The target was a DUF4160 domain-containing protein from Clostridium.

Target sequence: MGKLFAIDYTVIYMKHFDTDRHIDPHFHVKILNTDQKASISILSKTIIAGNIDQYTLKLIQTWIMIHQEELIANWNRAVIGKEIYSINPKFRL

Starting minibinder sequence: QPESEESLITLTPEEEAQLRRLARSESPKLALFAAEGGRYYKEGDPEKRREFVRIFRELLEIMRAQ

A model of the two together, with the target as the first chain:
Amino acid sequence: MGKLFAIDYTVIYMKHFDTDRHIDPHFHVKILNTDQKASISILSKTIIAGNIDQYTLKLIQTWIMIHQEELIANWNRAVIGKEIYSINPKFRL
Amino acid sequence: QPESEESLITLTPEEEAQLRRLARSESPKLALFAAEGGRYYKEGDPEKRREFVRIFRELLEIMRAQ
Repeated sequence: MGKLFAIDYTVIYMKHFDTDRHIDPHFHVKILNTDQKASISILSKTIIAGNIDQYTLKLIQTWIMIHQEELIANWNRAVIGKEIYSINPKFRL
Repeated sequence: QPESEESLITLTPEEEAQLRRLARSESPKLALFAAEGGRYYKEGDPEKRREFVRIFRELLEIMRAQ
């Protein structure tokens, strides 16, 4: 399992060989100190399992939009057991 | 009646001002969204602009409902 990004108690990560239930490219998110966790499709940008609040979902959808190529590259590595790399912001604040 | 293409790919001046304000938010998550999303929108082709405009307007509606 590899951490992709973290901000404001939101942790985004990807699992190796994670094709058992869903073969669609996806990652996982959890919000620390809460029960919120979900699996999110990279291509459709929708929750495929679990639950997170709609505010956080919109921020994550923007993040997917910006980093879609890196997310798909990480997915292609993860499904064959290769290293998953973190994704850094493209622009400084 | 379908909305015009222009309204789906271009933020209003008021929405652009709101986006700039959000980029200065004390919430790091919201500030990152606004800064990176804003740049993606400004530098994007029409398809990228449409995607961001839709997501941003949905975010604004969620924030207003609170």

Every judgment of binding here rested on modelled structures and their computed interfaces, not on measurement.

The first trial combined P28R and I55N. The binder's Pro28, in helix 3, had rested against target Ile7 and Asp8, and its Ile55, in helix 4, against target Gln61. The double replacement was expected to be a stronger binder and became the parent sequence. Arg28 stayed on Ile7 and formed a salt bridge with Asp8, while Asn55 hydrogen-bonded to Thr62 and the Lys58 backbone and touched Met65. Both added polar partnerships that could have helped, but their contributions could not be separated.

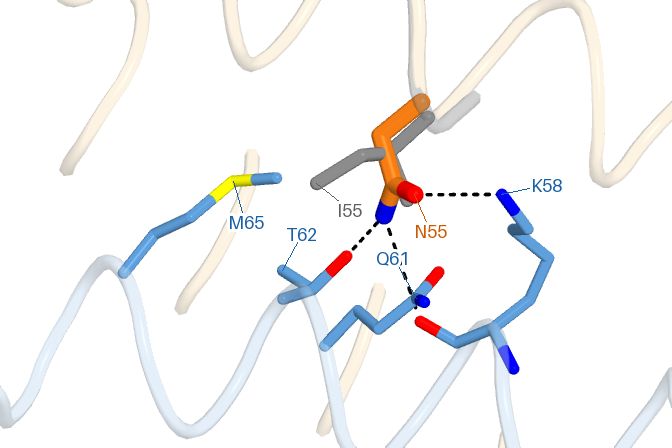
I55N beside target Lys58, Gln61, Thr62 and Met65, with the old side chain gray, the new one orange and target residues blue. These views use one predicted model apiece and draw its polar contacts as dashes; the text follows the consensus of the predictions, so the two can differ.

In trial 2, I62E altered a helix 4 isoleucine that lay against target Gln54, Tyr55 and Lys58. The variant was a poorer predicted binder. Glu62 still touched Gln54 and Tyr55, but lost Lys58 instead of pairing with its charge. This site probably favored a nonpolar group against the tyrosine ring and the lysine's hydrocarbon stem.

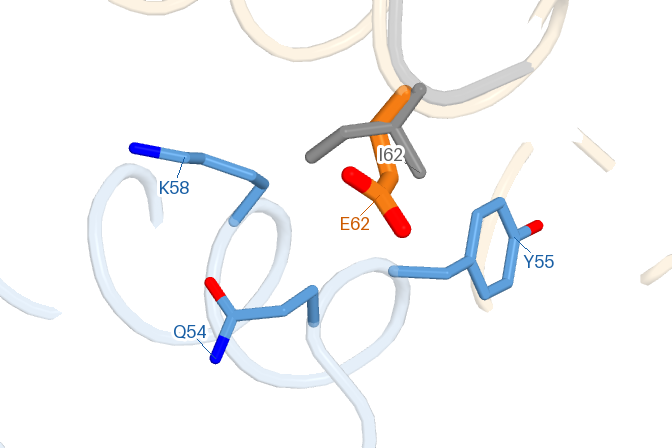
I62E with target Gln54, Tyr55 and Lys58.

Trial 3 made F52Q in helix 4, where the binder's phenylalanine contacted target Thr62. This was computed to be highly unfavorable. Gln52 touched Met65 instead, and the effects spread: the binder's Phe33 left Thr62 for Trp63, its Glu36 lost Phe91, and its Asn55 lost the bond to the Lys58 backbone. The ring may therefore have supported the surrounding interface beyond its own contact.

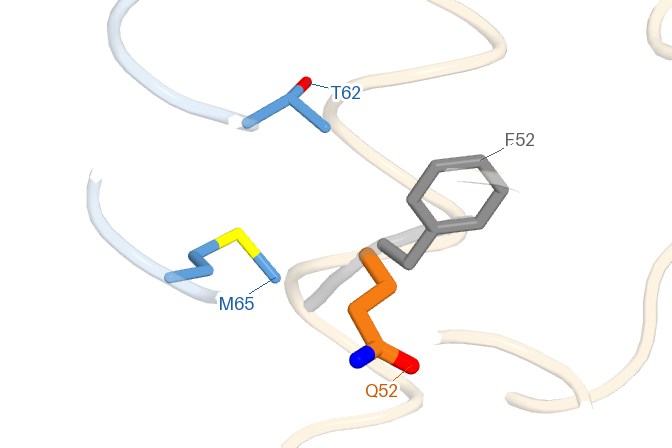
F52Q with target Thr62 and Met65.

Trial 4 paired L30W with E58Q. The binder's Leu30, in helix 3, had only grazed target Tyr55 and Leu59, while its Glu58, in helix 4, formed a salt bridge with target Lys58. A much weaker binder was expected from the pair. Trp30 pressed against Tyr55 and Leu59, but the binder's own Leu59 lost both of those partners, and Gln58 offered Lys58 a hydrogen bond in place of the charge pair. Displacement by the bulky indole, loss of the salt bridge, or both could have been responsible.

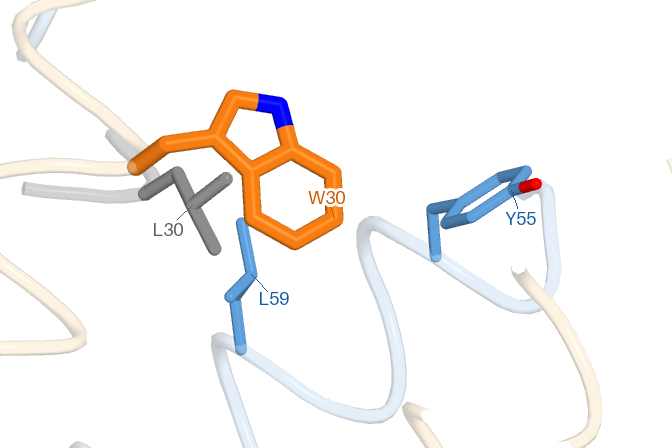
L30W with target Tyr55 and Leu59.

Trial 5, N55H, changed the binder asparagine that bonded to target Thr62 and the Lys58 backbone. The result was a poorer predicted binder. His55 lay against Lys58, Gln61 and Met65 but made neither hydrogen bond, and the binder's Arg54 came close to the similarly charged Lys58. The ring probably could not reproduce the bonding geometry of the small amide.

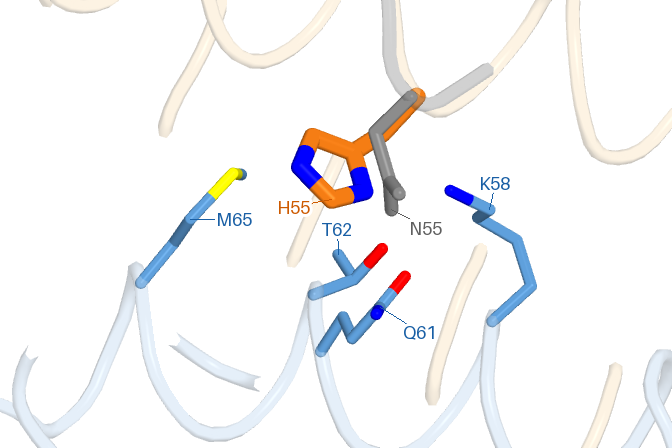
N55H with target Lys58, Gln61, Thr62 and Met65.

In trial 6, F33Y added a hydroxyl to the helix 3 ring that sat on target Leu59 and Thr62. The replacement was computed to be favorable and joined the parent sequence. Tyr33 kept the same partners, while the binder's Asn55 gained a hydrogen bond to Gln61 and lost touch with Met65. These small differences did not clearly explain the gain.

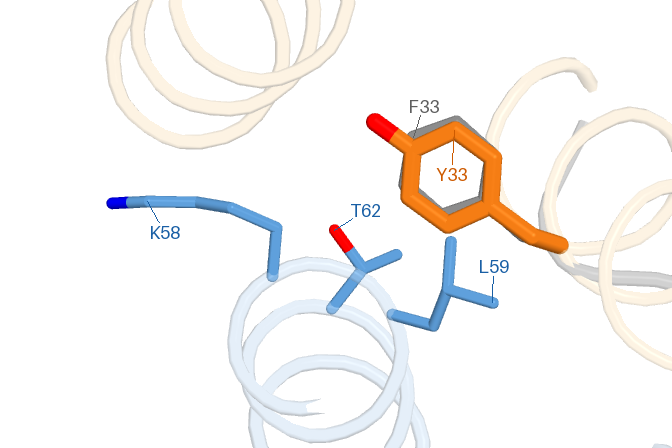
F33Y with target Lys58, Leu59 and Thr62.

Trial 7 introduced K29F in helix 3. The binder's lysine had touched target Ile7 and Leu59 and hydrogen-bonded to Thr10 and Thr56, with its backbone bonded to Asp8. This design was expected to be a stronger binder and was carried forward. Phe29 kept the backbone bond and nestled among Ile7, Thr10, Leu59 and Ile60. In such largely nonpolar surroundings, burying a ring was probably worth more than the two bonds of a charged amine.

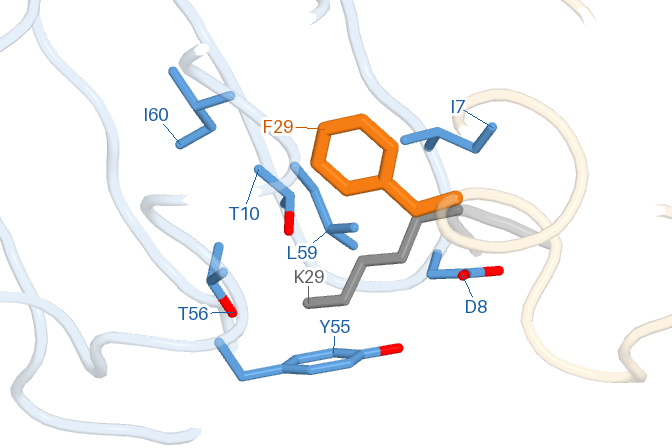
K29F with target Ile7, Asp8, Thr10, Tyr55, Thr56, Leu59 and Ile60.

Trial 8 tested E36Q in helix 3, where the binder's glutamate contacted target Ile66, Pro89 and Phe91 and bonded to the Lys90 backbone. Predicted binding was essentially unchanged, so the parent sequence stayed. Gln36 retained only Phe91, suggesting that the charge and the other contacts contributed little overall.

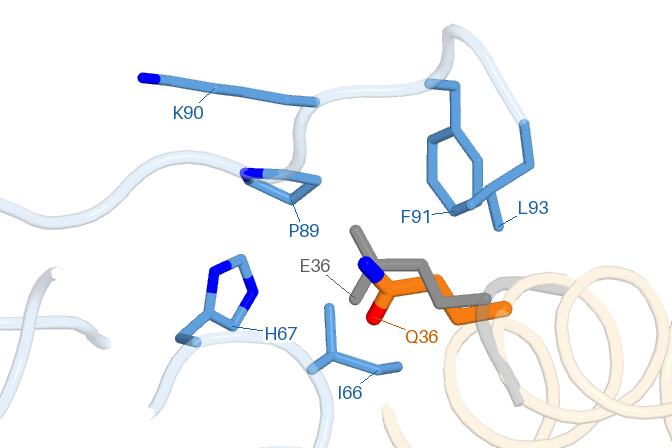
E36Q with target Ile66, His67, Pro89, Lys90, Phe91 and Leu93.

In trial 9, R39A shortened a helix 3 side chain that leaned on target Phe91. The replacement was computed to be neutral and was not kept. Ala39 still reached Phe91, so the arginine's length and charge appeared dispensable.

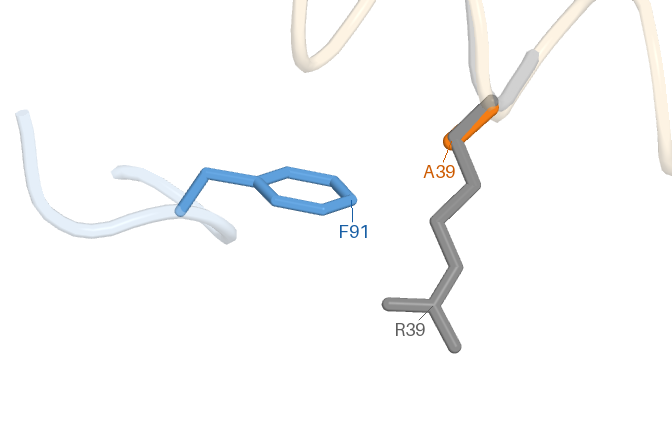
R39A with target Phe91.

Trial 10 combined Y33D and E51N. The binder's Tyr33 had covered target Leu59 and Thr62, and its Glu51, in helix 4, had formed a salt bridge with Lys45 and touched Met65. The variant was a far poorer predicted binder. It shifted on the target, leaving Asp33 just brushing Trp63 and Asn51 without a steady partner. A carboxylate was plausibly ill suited to lying against Leu59, although this trial could not divide the loss between the replacements.

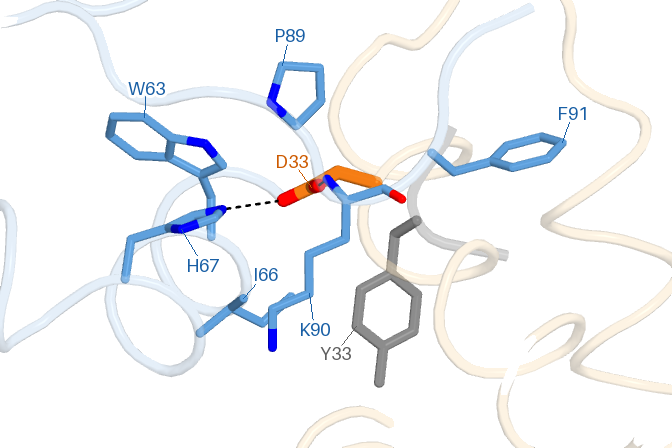
Y33D, with the old binder laid onto the new pose, near target Trp63, Ile66, His67, Pro89, Lys90 and Phe91.

Trial 11, R39D, reversed the charge of the binder arginine next to target Phe91. The design was expected to bind about as well as the parent sequence, which was retained. Asp39 made no consistent contact with the target, reinforcing the inference that this position was peripheral.

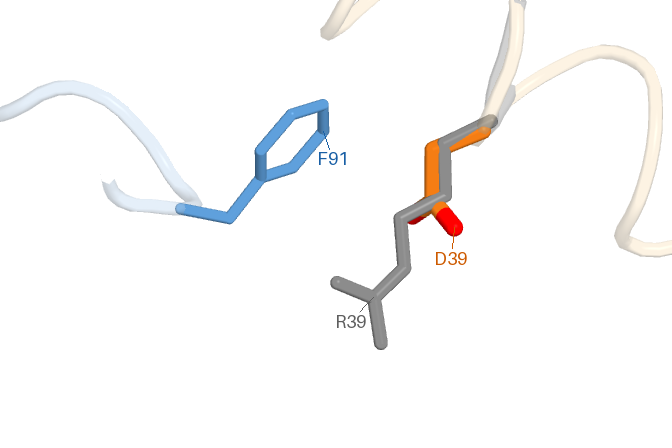
R39D with target Phe91.

Trial 12 brought together S27F and N55E. The binder's Ser27, in a loop, had barely reached target Asp8 and Tyr55, whereas its Asn55 bonded to Gln61, Thr62 and the Lys58 backbone. The combination was computed to be strongly unfavorable. Phe27 only skimmed Asp8. Glu55 formed a salt bridge with Lys58 but gave up the asparagine's bonds, and the binder's Glu51 parted from Lys45. A carboxylate cannot donate hydrogen bonds as an amide does, which may have mattered, though an effect of Phe27 could not be excluded.

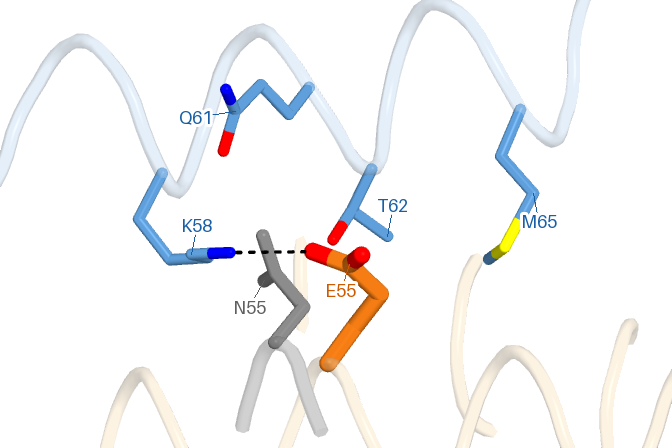
N55E with target Lys58, Gln61, Thr62 and Met65.

In trial 13, Y33T removed the binder's ring from target Leu59 and Thr62. The variant was neither a better nor a poorer predicted binder and was set aside. Thr33 reached both residues, so an aromatic group was apparently not required. The binder's Asn55 also lost its bond to Gln61, making that bond a doubtful explanation for the gain from F33Y.

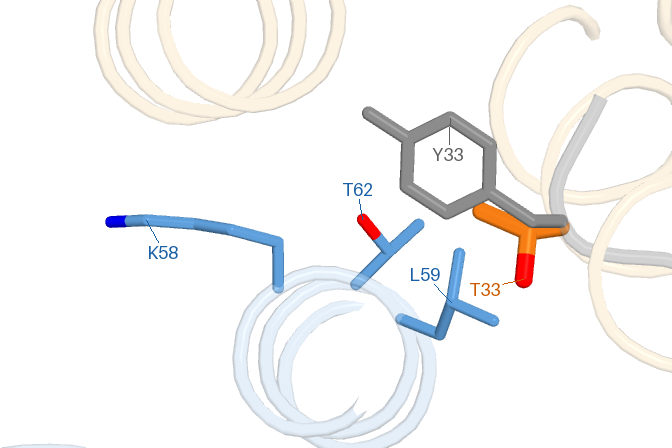
Y33T with target Lys58, Leu59 and Thr62.

Trial 14 made L32M and Y40A. The binder's Leu32, in helix 3, had packed against target Phe5, Ile7 and Pro89, and Tyr40, in the same helix, against Met65 and Ile66. Together they were computed to be neutral, and neither was adopted. Met32 held Phe5 and Ile7, while Ala40 scarcely reached its two partners. The binder's Lys48 moved onto Met65, perhaps compensating for the missing ring.

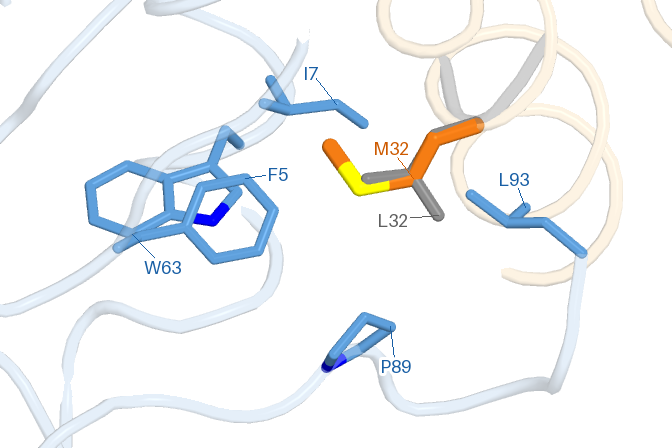
L32M with target Phe5, Ile7, Trp63, Pro89 and Leu93.

Trial 15, E36D, shortened the binder's acidic side chain beside target Ile66, Pro89, Lys90 and Phe91. No real change in binding was expected, and the parent sequence stood. Asp36 lost Ile66 and Pro89 but bonded to the backbones of both Lys90 and Phe91. This target loop seemed to accept several polar arrangements equally well.

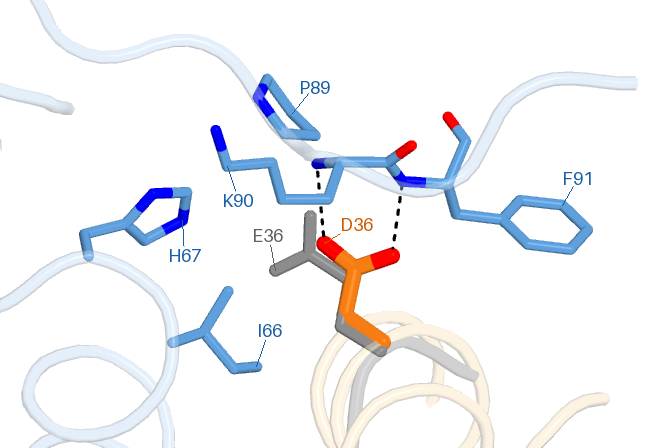
E36D with target Ile66, His67, Pro89, Lys90 and Phe91.

In trial 16, E51Q neutralized the binder glutamate that paired with target Lys45 and touched Met65. The variant was a comparable predicted binder and was not kept. Gln51 stayed on Met65 without the salt bridge, which therefore seemed to be worth little. This pointed toward Asp33 as the larger problem in trial 10, although asparagine at position 51 was never tested alone.

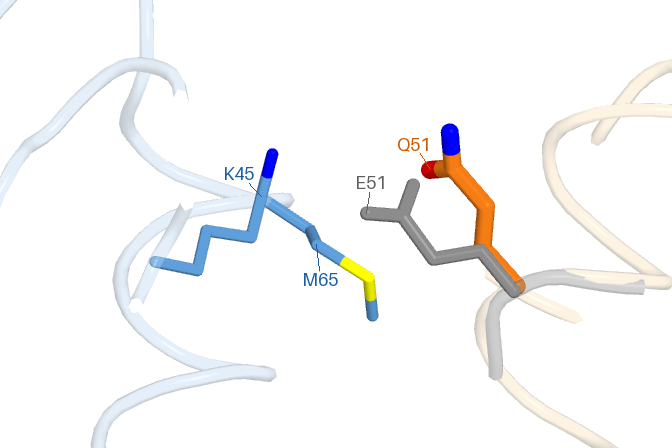
E51Q with target Lys45 and Met65.

Trial 17 applied N55Y to the binder asparagine bonded to target Gln61, Thr62 and the Lys58 backbone. This design was expected to be a weaker binder. The new tyrosine spread across Lys45, Lys58, Gln61 and Met65 but formed none of those bonds. As with histidine, added bulk apparently could not make up for well-placed hydrogen bonding.

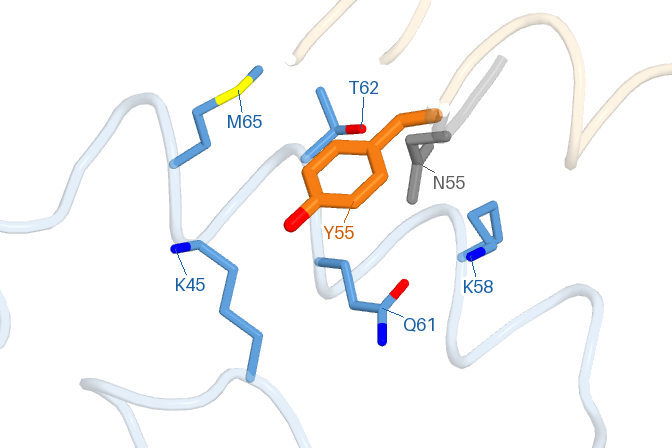
N55Y with target Lys45, Lys58, Gln61, Thr62 and Met65.

Trial 18 tested L32M alone, at the binder leucine touching target Phe5, Ile7 and Pro89. Its computed effect was negligible, leaving the parent sequence in place. Met32 kept all three partners and also reached Leu93, suggesting that either nonpolar side chain covered this patch adequately.

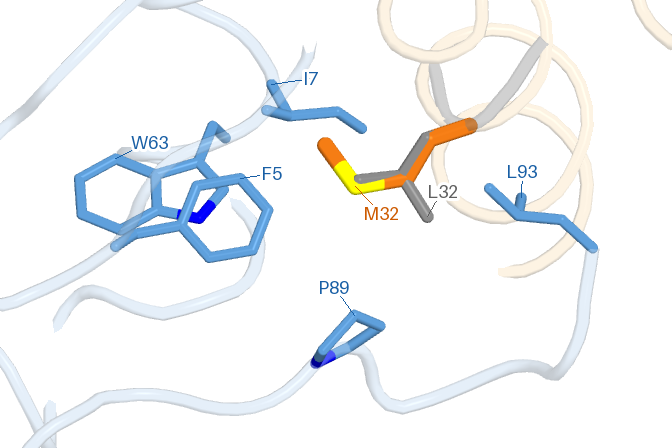
L32M with target Phe5, Ile7, Trp63, Pro89 and Leu93.

The best design overall came from trial 7 and carried P28R, K29F, F33Y and I55N. It was a far better predicted binder than the starting design, with a confidently modelled interface.

Final sequence: QPESEESLITLTPEEEAQLRRLARSESRFLALYAAEGGRYYKEGDPEKRREFVRNFRELLEIMRAQ

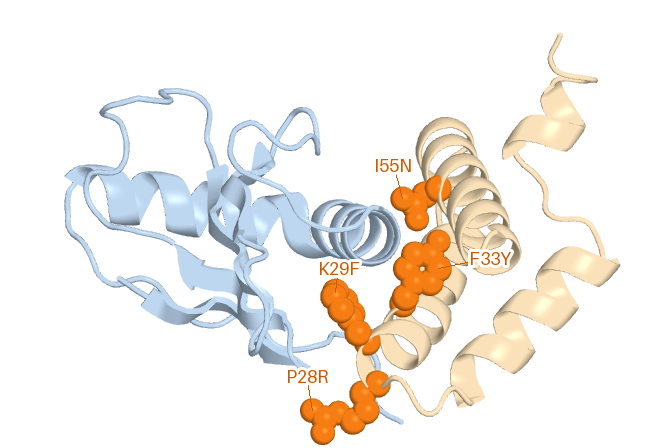
The whole final complex, with the target pale blue, the binder pale orange and side chains that differ from the start as orange spheres.

Against this target, the predictions favored nonpolar packing from two binder helices together with a well-placed amide. In helix 3, phenylalanine at position 29 suited the site formed by target Ile7, Thr10, Leu59 and Ile60, leucine or methionine at 32 covered Phe5 and Ile7, and tyrosine or threonine at 33 served against Leu59 and Thr62. Arg28 lay beside target Asp8, but its benefit was never isolated and its salt bridge was absent from the final model. In helix 4, the predictions favored phenylalanine at 52, isoleucine at 62 against target Tyr55 and Lys58, and asparagine at 55 bonding to target Thr62 and the Lys58 backbone. Binder positions 36 and 39 were tolerant, and 51 did not need its charge.

The computed results argued against rings at binder position 55, glutamine at 52 and glutamate at 62. Less certainly, because these came in pairs, they discouraged acids at 33 or 55, bulky groups at 27 or 30, and removal of the charge on the binder's Glu58.